Designing a minibinder against a winged helix-turn-helix regulator

The target, a winged helix-turn-helix transcriptional regulator from Natronococcus: MSGDVRGFLWKKGSIRMVCEMGYNGSRFNELDDALDISQGTLTKRLKRAEYLSLVDTEVVDGEKGKSHAYILTNRGRYLLMNMEHIGLVHYHYELRDARKGFDDARDNVLDTIVDGYEEMDKKYADDEFIPIAPTLYTTTDPAKEEQGRVDKDE

The starting design, a minibinder of 63 residues: MLTLDEAFDLLRDASNKLNRRRREIRADPSLTPEEKREAIDEAHAGYQAFYSRVRDYVNALLR

The site is a largely helical surface of the target, running from Asn74 to Lys100, together with loop residues Tyr23 and Asn24. Its Tyr23, Tyr78 and Met81 offer nonpolar surface, while Glu84, His85 and Asp97 offer polar or charged partners to the binder's two helices. Nothing here was measured: all structures and effects on binding are a model's predictions. Each step alters the current lead, the best design so far.

What follows from F8T, S15I and Y47F together? Binder Phe8 rests against target Asn74, Arg77, Tyr78 and Met81, binder Ser15 grazes target Tyr23, and binder Tyr47 hydrogen-bonds to target Glu84. Predicted binding is greatly reduced, and no reliable pose emerges. Losing the Phe8 ring is a plausible cause, but the three effects cannot be separated.

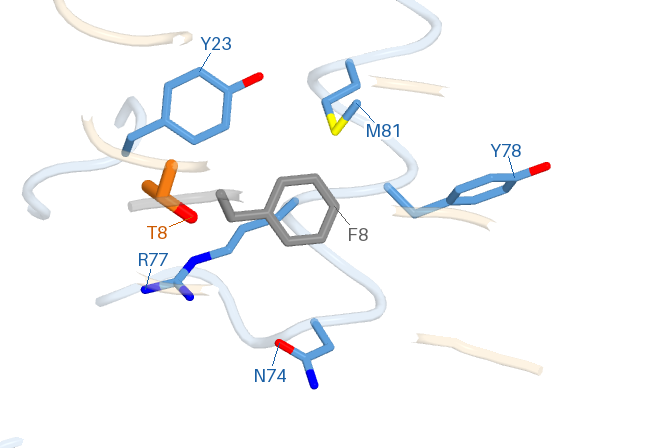
F8T beside target Tyr23, Asn74, Arg77, Tyr78 and Met81, with the old side chain gray, the new one orange and target residues blue. In every panel, a dashed line is a polar contact in that particular model; a bond that most other predictions lack is treated as absent in the text.

How does N59F fare, replacing a second-helix asparagine that only brushes target Tyr78 and Met81? It reduces predicted binding. The binder cannot be placed with confidence, so contacts offer no explanation.

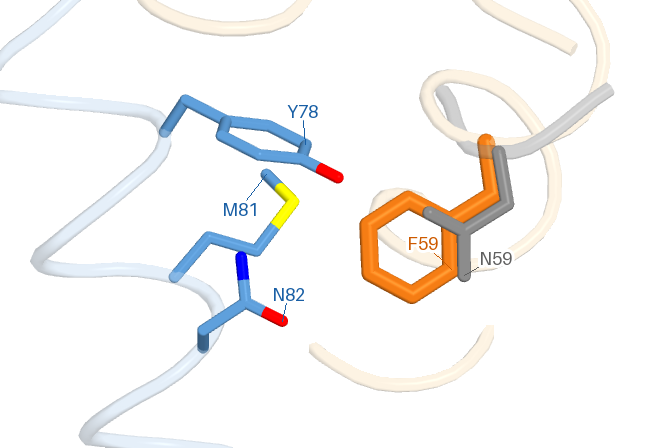
N59F near target Tyr78, Met81 and Asn82.

What happens with F8N, L11T and R26A? Besides the Phe8 ring, this replaces binder Leu11, which lies against target Tyr23 and Met81, and binder Arg26, which forms a salt bridge with target Asp97. Predicted binding falls sharply, leaving the pose uncertain. Giving up two nonpolar side chains and a charge pair at once probably removes too much of the interface.

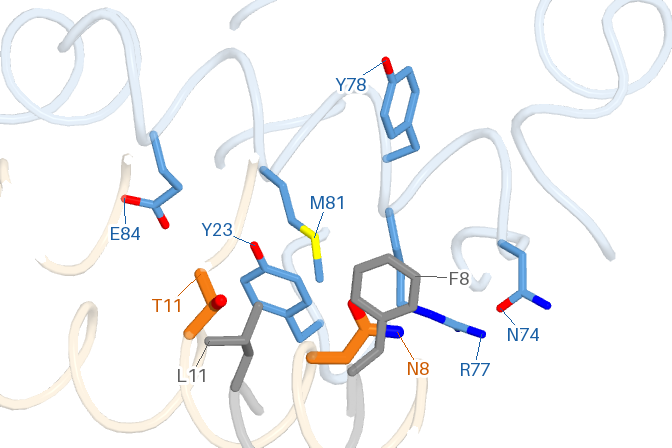
F8N and L11T among target Tyr23, Asn74, Arg77, Tyr78, Met81 and Glu84.

What does R12H do, where the binder's arginine leans on target Tyr23 and Asn24? Predicted binding is reduced. No dependable pose is available, though the shorter histidine may reach this loop less well.

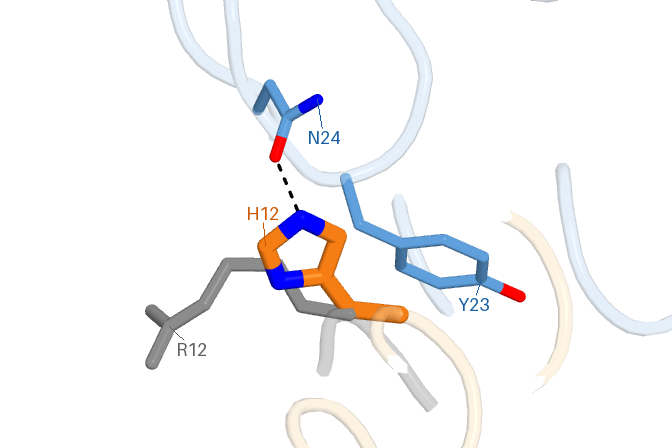
R12H next to target Tyr23 and Asn24.

How does the design respond to D5E, which lengthens an acid hydrogen-bonded to target Asn74? Predicted binding is essentially unchanged, and the substitution is not kept. The glutamate only skims target Asn74 and Arg77, suggesting that the original bond contributes little.

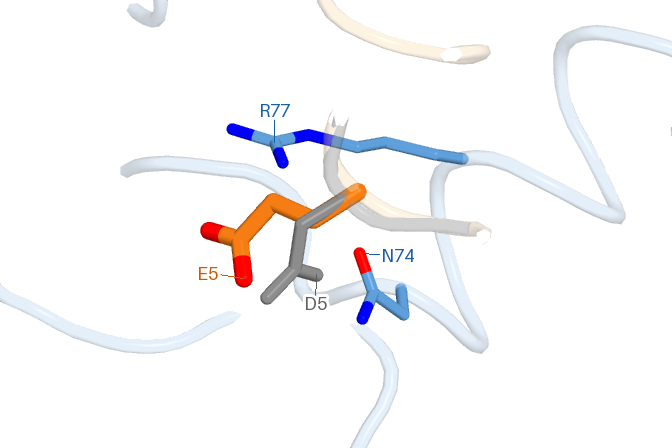
D5E with target Asn74 and Arg77.

What comes of N16E, which puts a charge where the binder's asparagine hydrogen-bonds to target Asn24? Predicted binding stays about level, so the starting design remains the current lead. Glutamate touches Asn24 without that bond, binder Leu11 loses contact with target Met81, and binder Arg12 nears the like-charged target Arg77. These shifts apparently have little net cost.

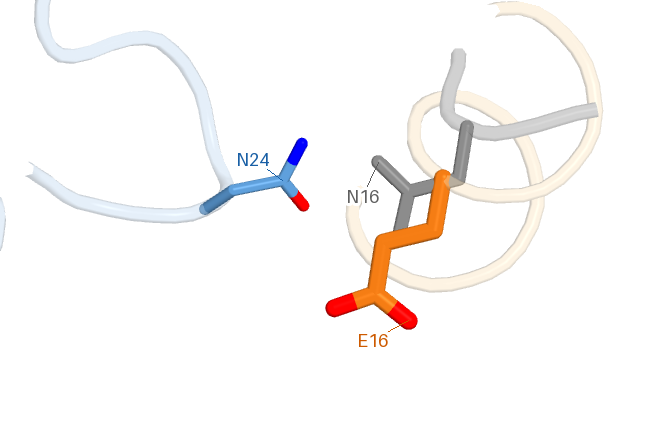
N16E beside target Asn24.

What is the effect of F8K alone, replacing the ring set among target Asn74, Arg77, Tyr78 and Met81? The reduction in predicted binding is large, with no trustworthy pose. This step isolates binder position 8. A flexible, positive lysine is probably a poor match for a partly nonpolar patch bordered by an arginine.

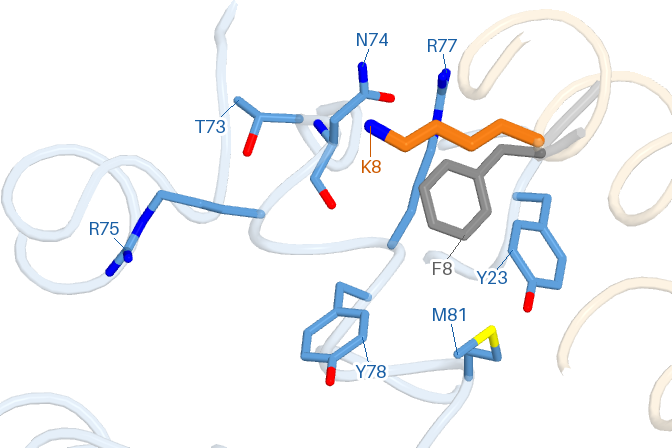
F8K laid onto the earlier design's pose, near target Tyr23, Asn74, Arg77, Tyr78 and Met81.

How does L11F turn out, enlarging the leucine that meets target Tyr23 and Met81? Predicted binding is greatly improved, and this becomes the current lead. Phenylalanine keeps both partners and may fill the space between them better. Elsewhere, binder Ser15 settles against target Tyr23, and binder Asp41 and Arg55 gain hydrogen bonds to target His90 and Asn82, respectively. Binder Tyr47 loses its bond to target Glu84, and binder Tyr51 parts from target Met81, so the gain may reflect a broader shift in fit.

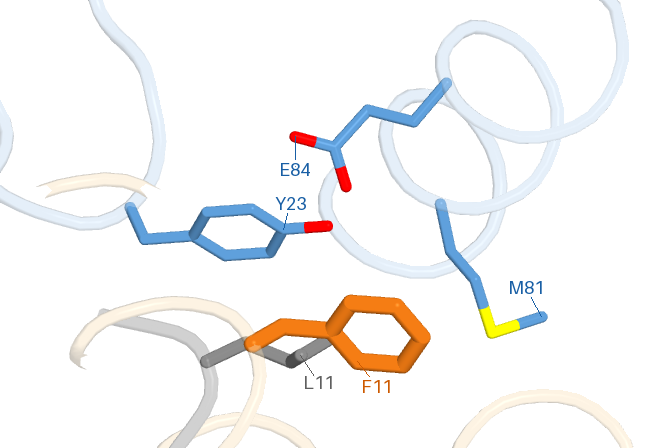
L11F with target Tyr23, Met81 and Glu84.

What do D5N, R26H and R55W do together? Binder Asp5 hydrogen-bonds to target Asn74, binder Arg26 pairs with target Asp97, and binder Arg55 lies on target Met81 and His85 while bonding to Asn82. Predicted binding drops steeply. All three replacements keep those partners, and the second helix gains contact with target Tyr78, but the salt bridge becomes a hydrogen bond and binder Leu4 leaves target Asn74. Removing two positive charges from a binder facing several acids may be costly, though no single substitution can be blamed.

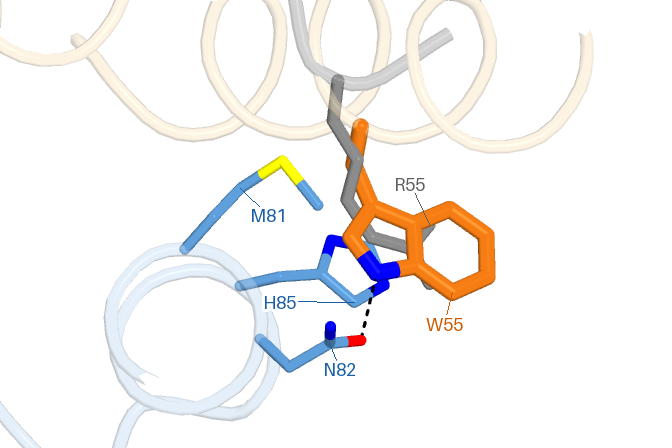
R55W beside target Met81, Asn82 and His85.

What about Y51H, at a second-helix tyrosine that now rests only on target Glu84? This improves predicted binding and is carried forward. Histidine contacts target Met81, Glu84 and His85, hydrogen-bonding to Glu84 and the Met81 backbone. Binder Tyr47 and Gln48 also gain bonds to that glutamate, while binder Ser15 and Asp41 lose their recent contacts. The smaller polar ring seems to let the helix seat better here.

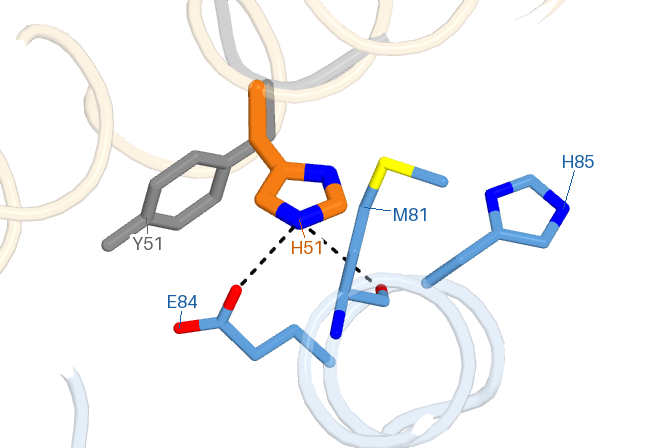
Y51H among target Met81, Glu84 and His85.

Where do F11L, N19Q and D41T take the design? Binder Phe11 sits against target Tyr23 and Met81, binder Asn19 has no consistent partner, and binder Asp41 lies near the like-charged target Glu94. Predicted binding is improved, and all three enter the current lead. The restored leucine keeps both partners, glutamine reaches target Tyr93, and threonine makes no lasting contact. Added reach and relief of repulsion could explain the gain, so it does not show that leucine beats phenylalanine.

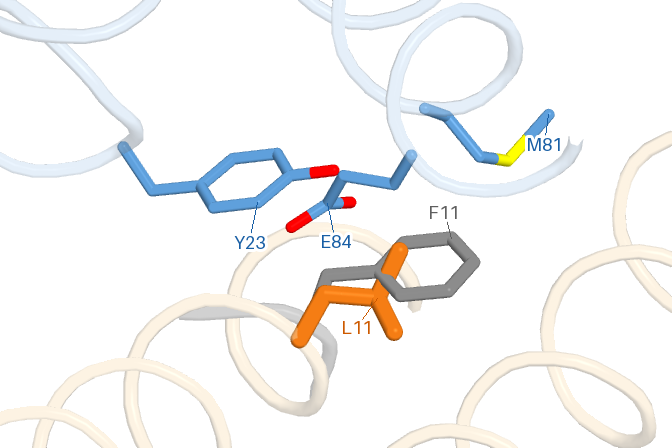
F11L near target Tyr23, Met81 and Glu84.

What results from F8Y, N16I and R22M? Binder Phe8 occupies its usual patch, binder Asn16 bonds to target Asn24, and binder Arg22 engages target Tyr93 and forms a salt bridge with Asp97, close to Arg96. The combination reduces predicted binding. Tyrosine touches target Tyr23, Arg77 and Met81 but no longer Asn74 or Tyr78, isoleucine finds no steady partner, and methionine moves to target His90. Binder Asp5 trades target Asn74 for Arg77, and binder Tyr47 loses target Glu84. The shifted ring or the lost polar contacts could each be responsible.

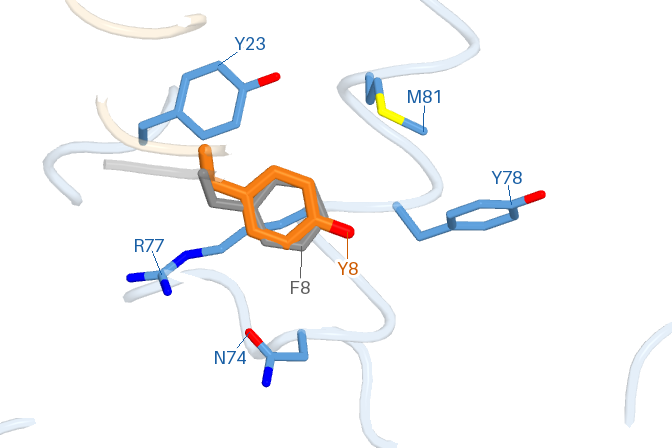
F8Y with target Tyr23, Asn74, Arg77, Tyr78 and Met81.

How does H51Y behave in this background, replacing the histidine bonded to target Glu84 and the Met81 backbone? Predicted binding is greatly reduced. Tyrosine still contacts target Met81, Glu84 and His85 and makes backbone hydrogen bonds, but has no bond to Glu84. Binder Gln48 and Arg55 also lose their bonds to target Glu84 and Asn82, respectively. Histidine probably fits this polar network better than the longer ring does.

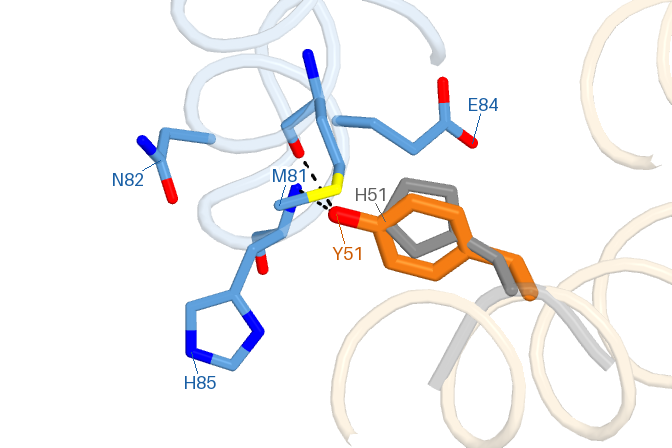
H51Y beside target Met81, Asn82, Glu84 and His85.

What does L11V bring, shortening the side chain that spans target Tyr23 and Met81? A large reduction in predicted binding follows. Valine retains only Tyr23, although binder Asn59 gains a bond to target Tyr78. Shorter reach may matter, but the Met81 contact also vanishes with N16E at little cost, so valine's smaller volume and poorer fit in a helix may contribute.

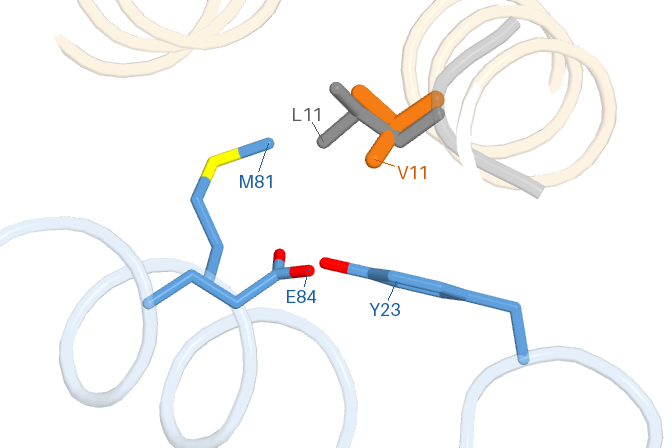
L11V near target Tyr23, Met81 and Glu84.

How does R26K compare, given that the arginine lies against target Asp97 in a salt bridge? Predicted binding is about the same, and arginine stays. Lysine preserves the bridge while approaching target Arg96, and binder Arg22 no longer rests on target Tyr93. Either positive side chain appears to serve.

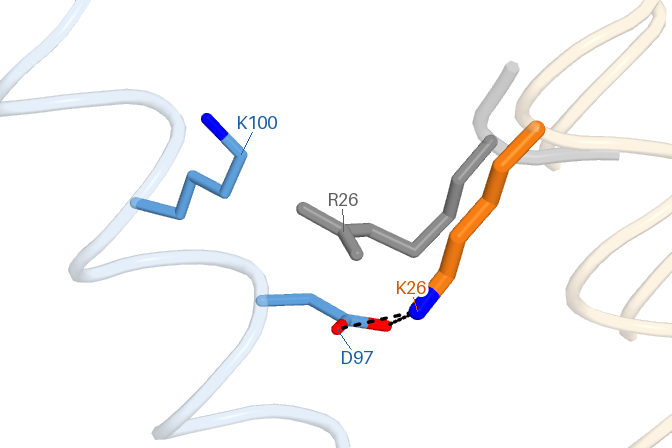
R26K with target Asp97 and Lys100.

What happens with Q48L, replacing a glutamine hydrogen-bonded to the backbone of target Glu84? Predicted binding holds roughly steady, and the current lead stands. Leucine makes only glancing contact with Glu84, which suggests that this bond is dispensable on its own.

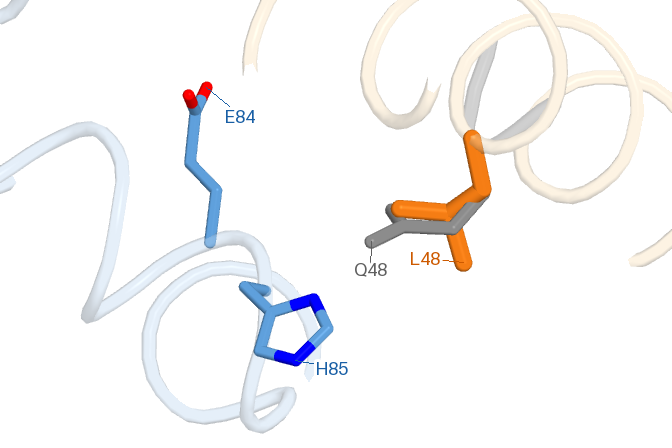
Q48L beside target Glu84 and His85.

The best design overall carries N19Q, D41T and Y51H, with position 11 back at leucine. Its predicted binding is greatly improved over the start, and its interface is modelled with confidence.

Its sequence: MLTLDEAFDLLRDASNKLQRRRREIRADPSLTPEEKREAITEAHAGYQAFHSRVRDYVNALLR

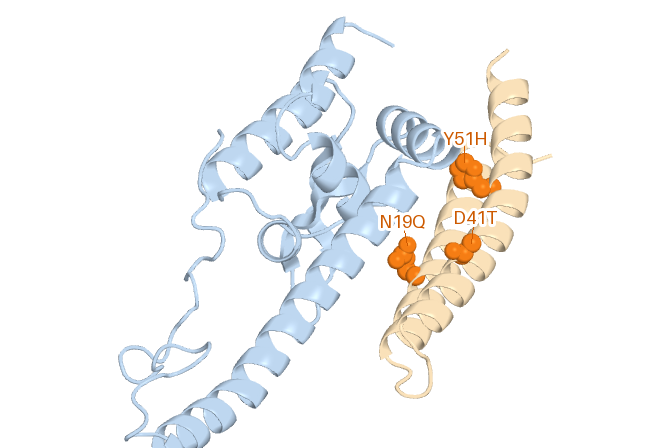
The whole final complex, with the target pale blue, the binder pale orange and side chains that differ from the start as orange spheres.

The predictions favor a binder whose first helix covers the target's Tyr23, Tyr78 and Met81 with large nonpolar side chains: phenylalanine at position 8, and leucine or phenylalanine at 11, where phenylalanine wins the only direct comparison. On the second helix, they favor histidine at 51, bonded to target Glu84 and the Met81 backbone and flanked by binder Tyr47 and Arg55.

Positive side chains at binder positions 22 and 26 facing target Asp97, glutamine at 19 and a neutral residue at 41 also appear favored, though that evidence comes mainly from combined substitutions. Binder positions 5, 16 and 48 tolerate the single changes tried. The predictions argue against lysine at 8, valine at 11, histidine at 12, tyrosine at 51 and phenylalanine at 59, and, less certainly, against small polar residues at 8 or 11.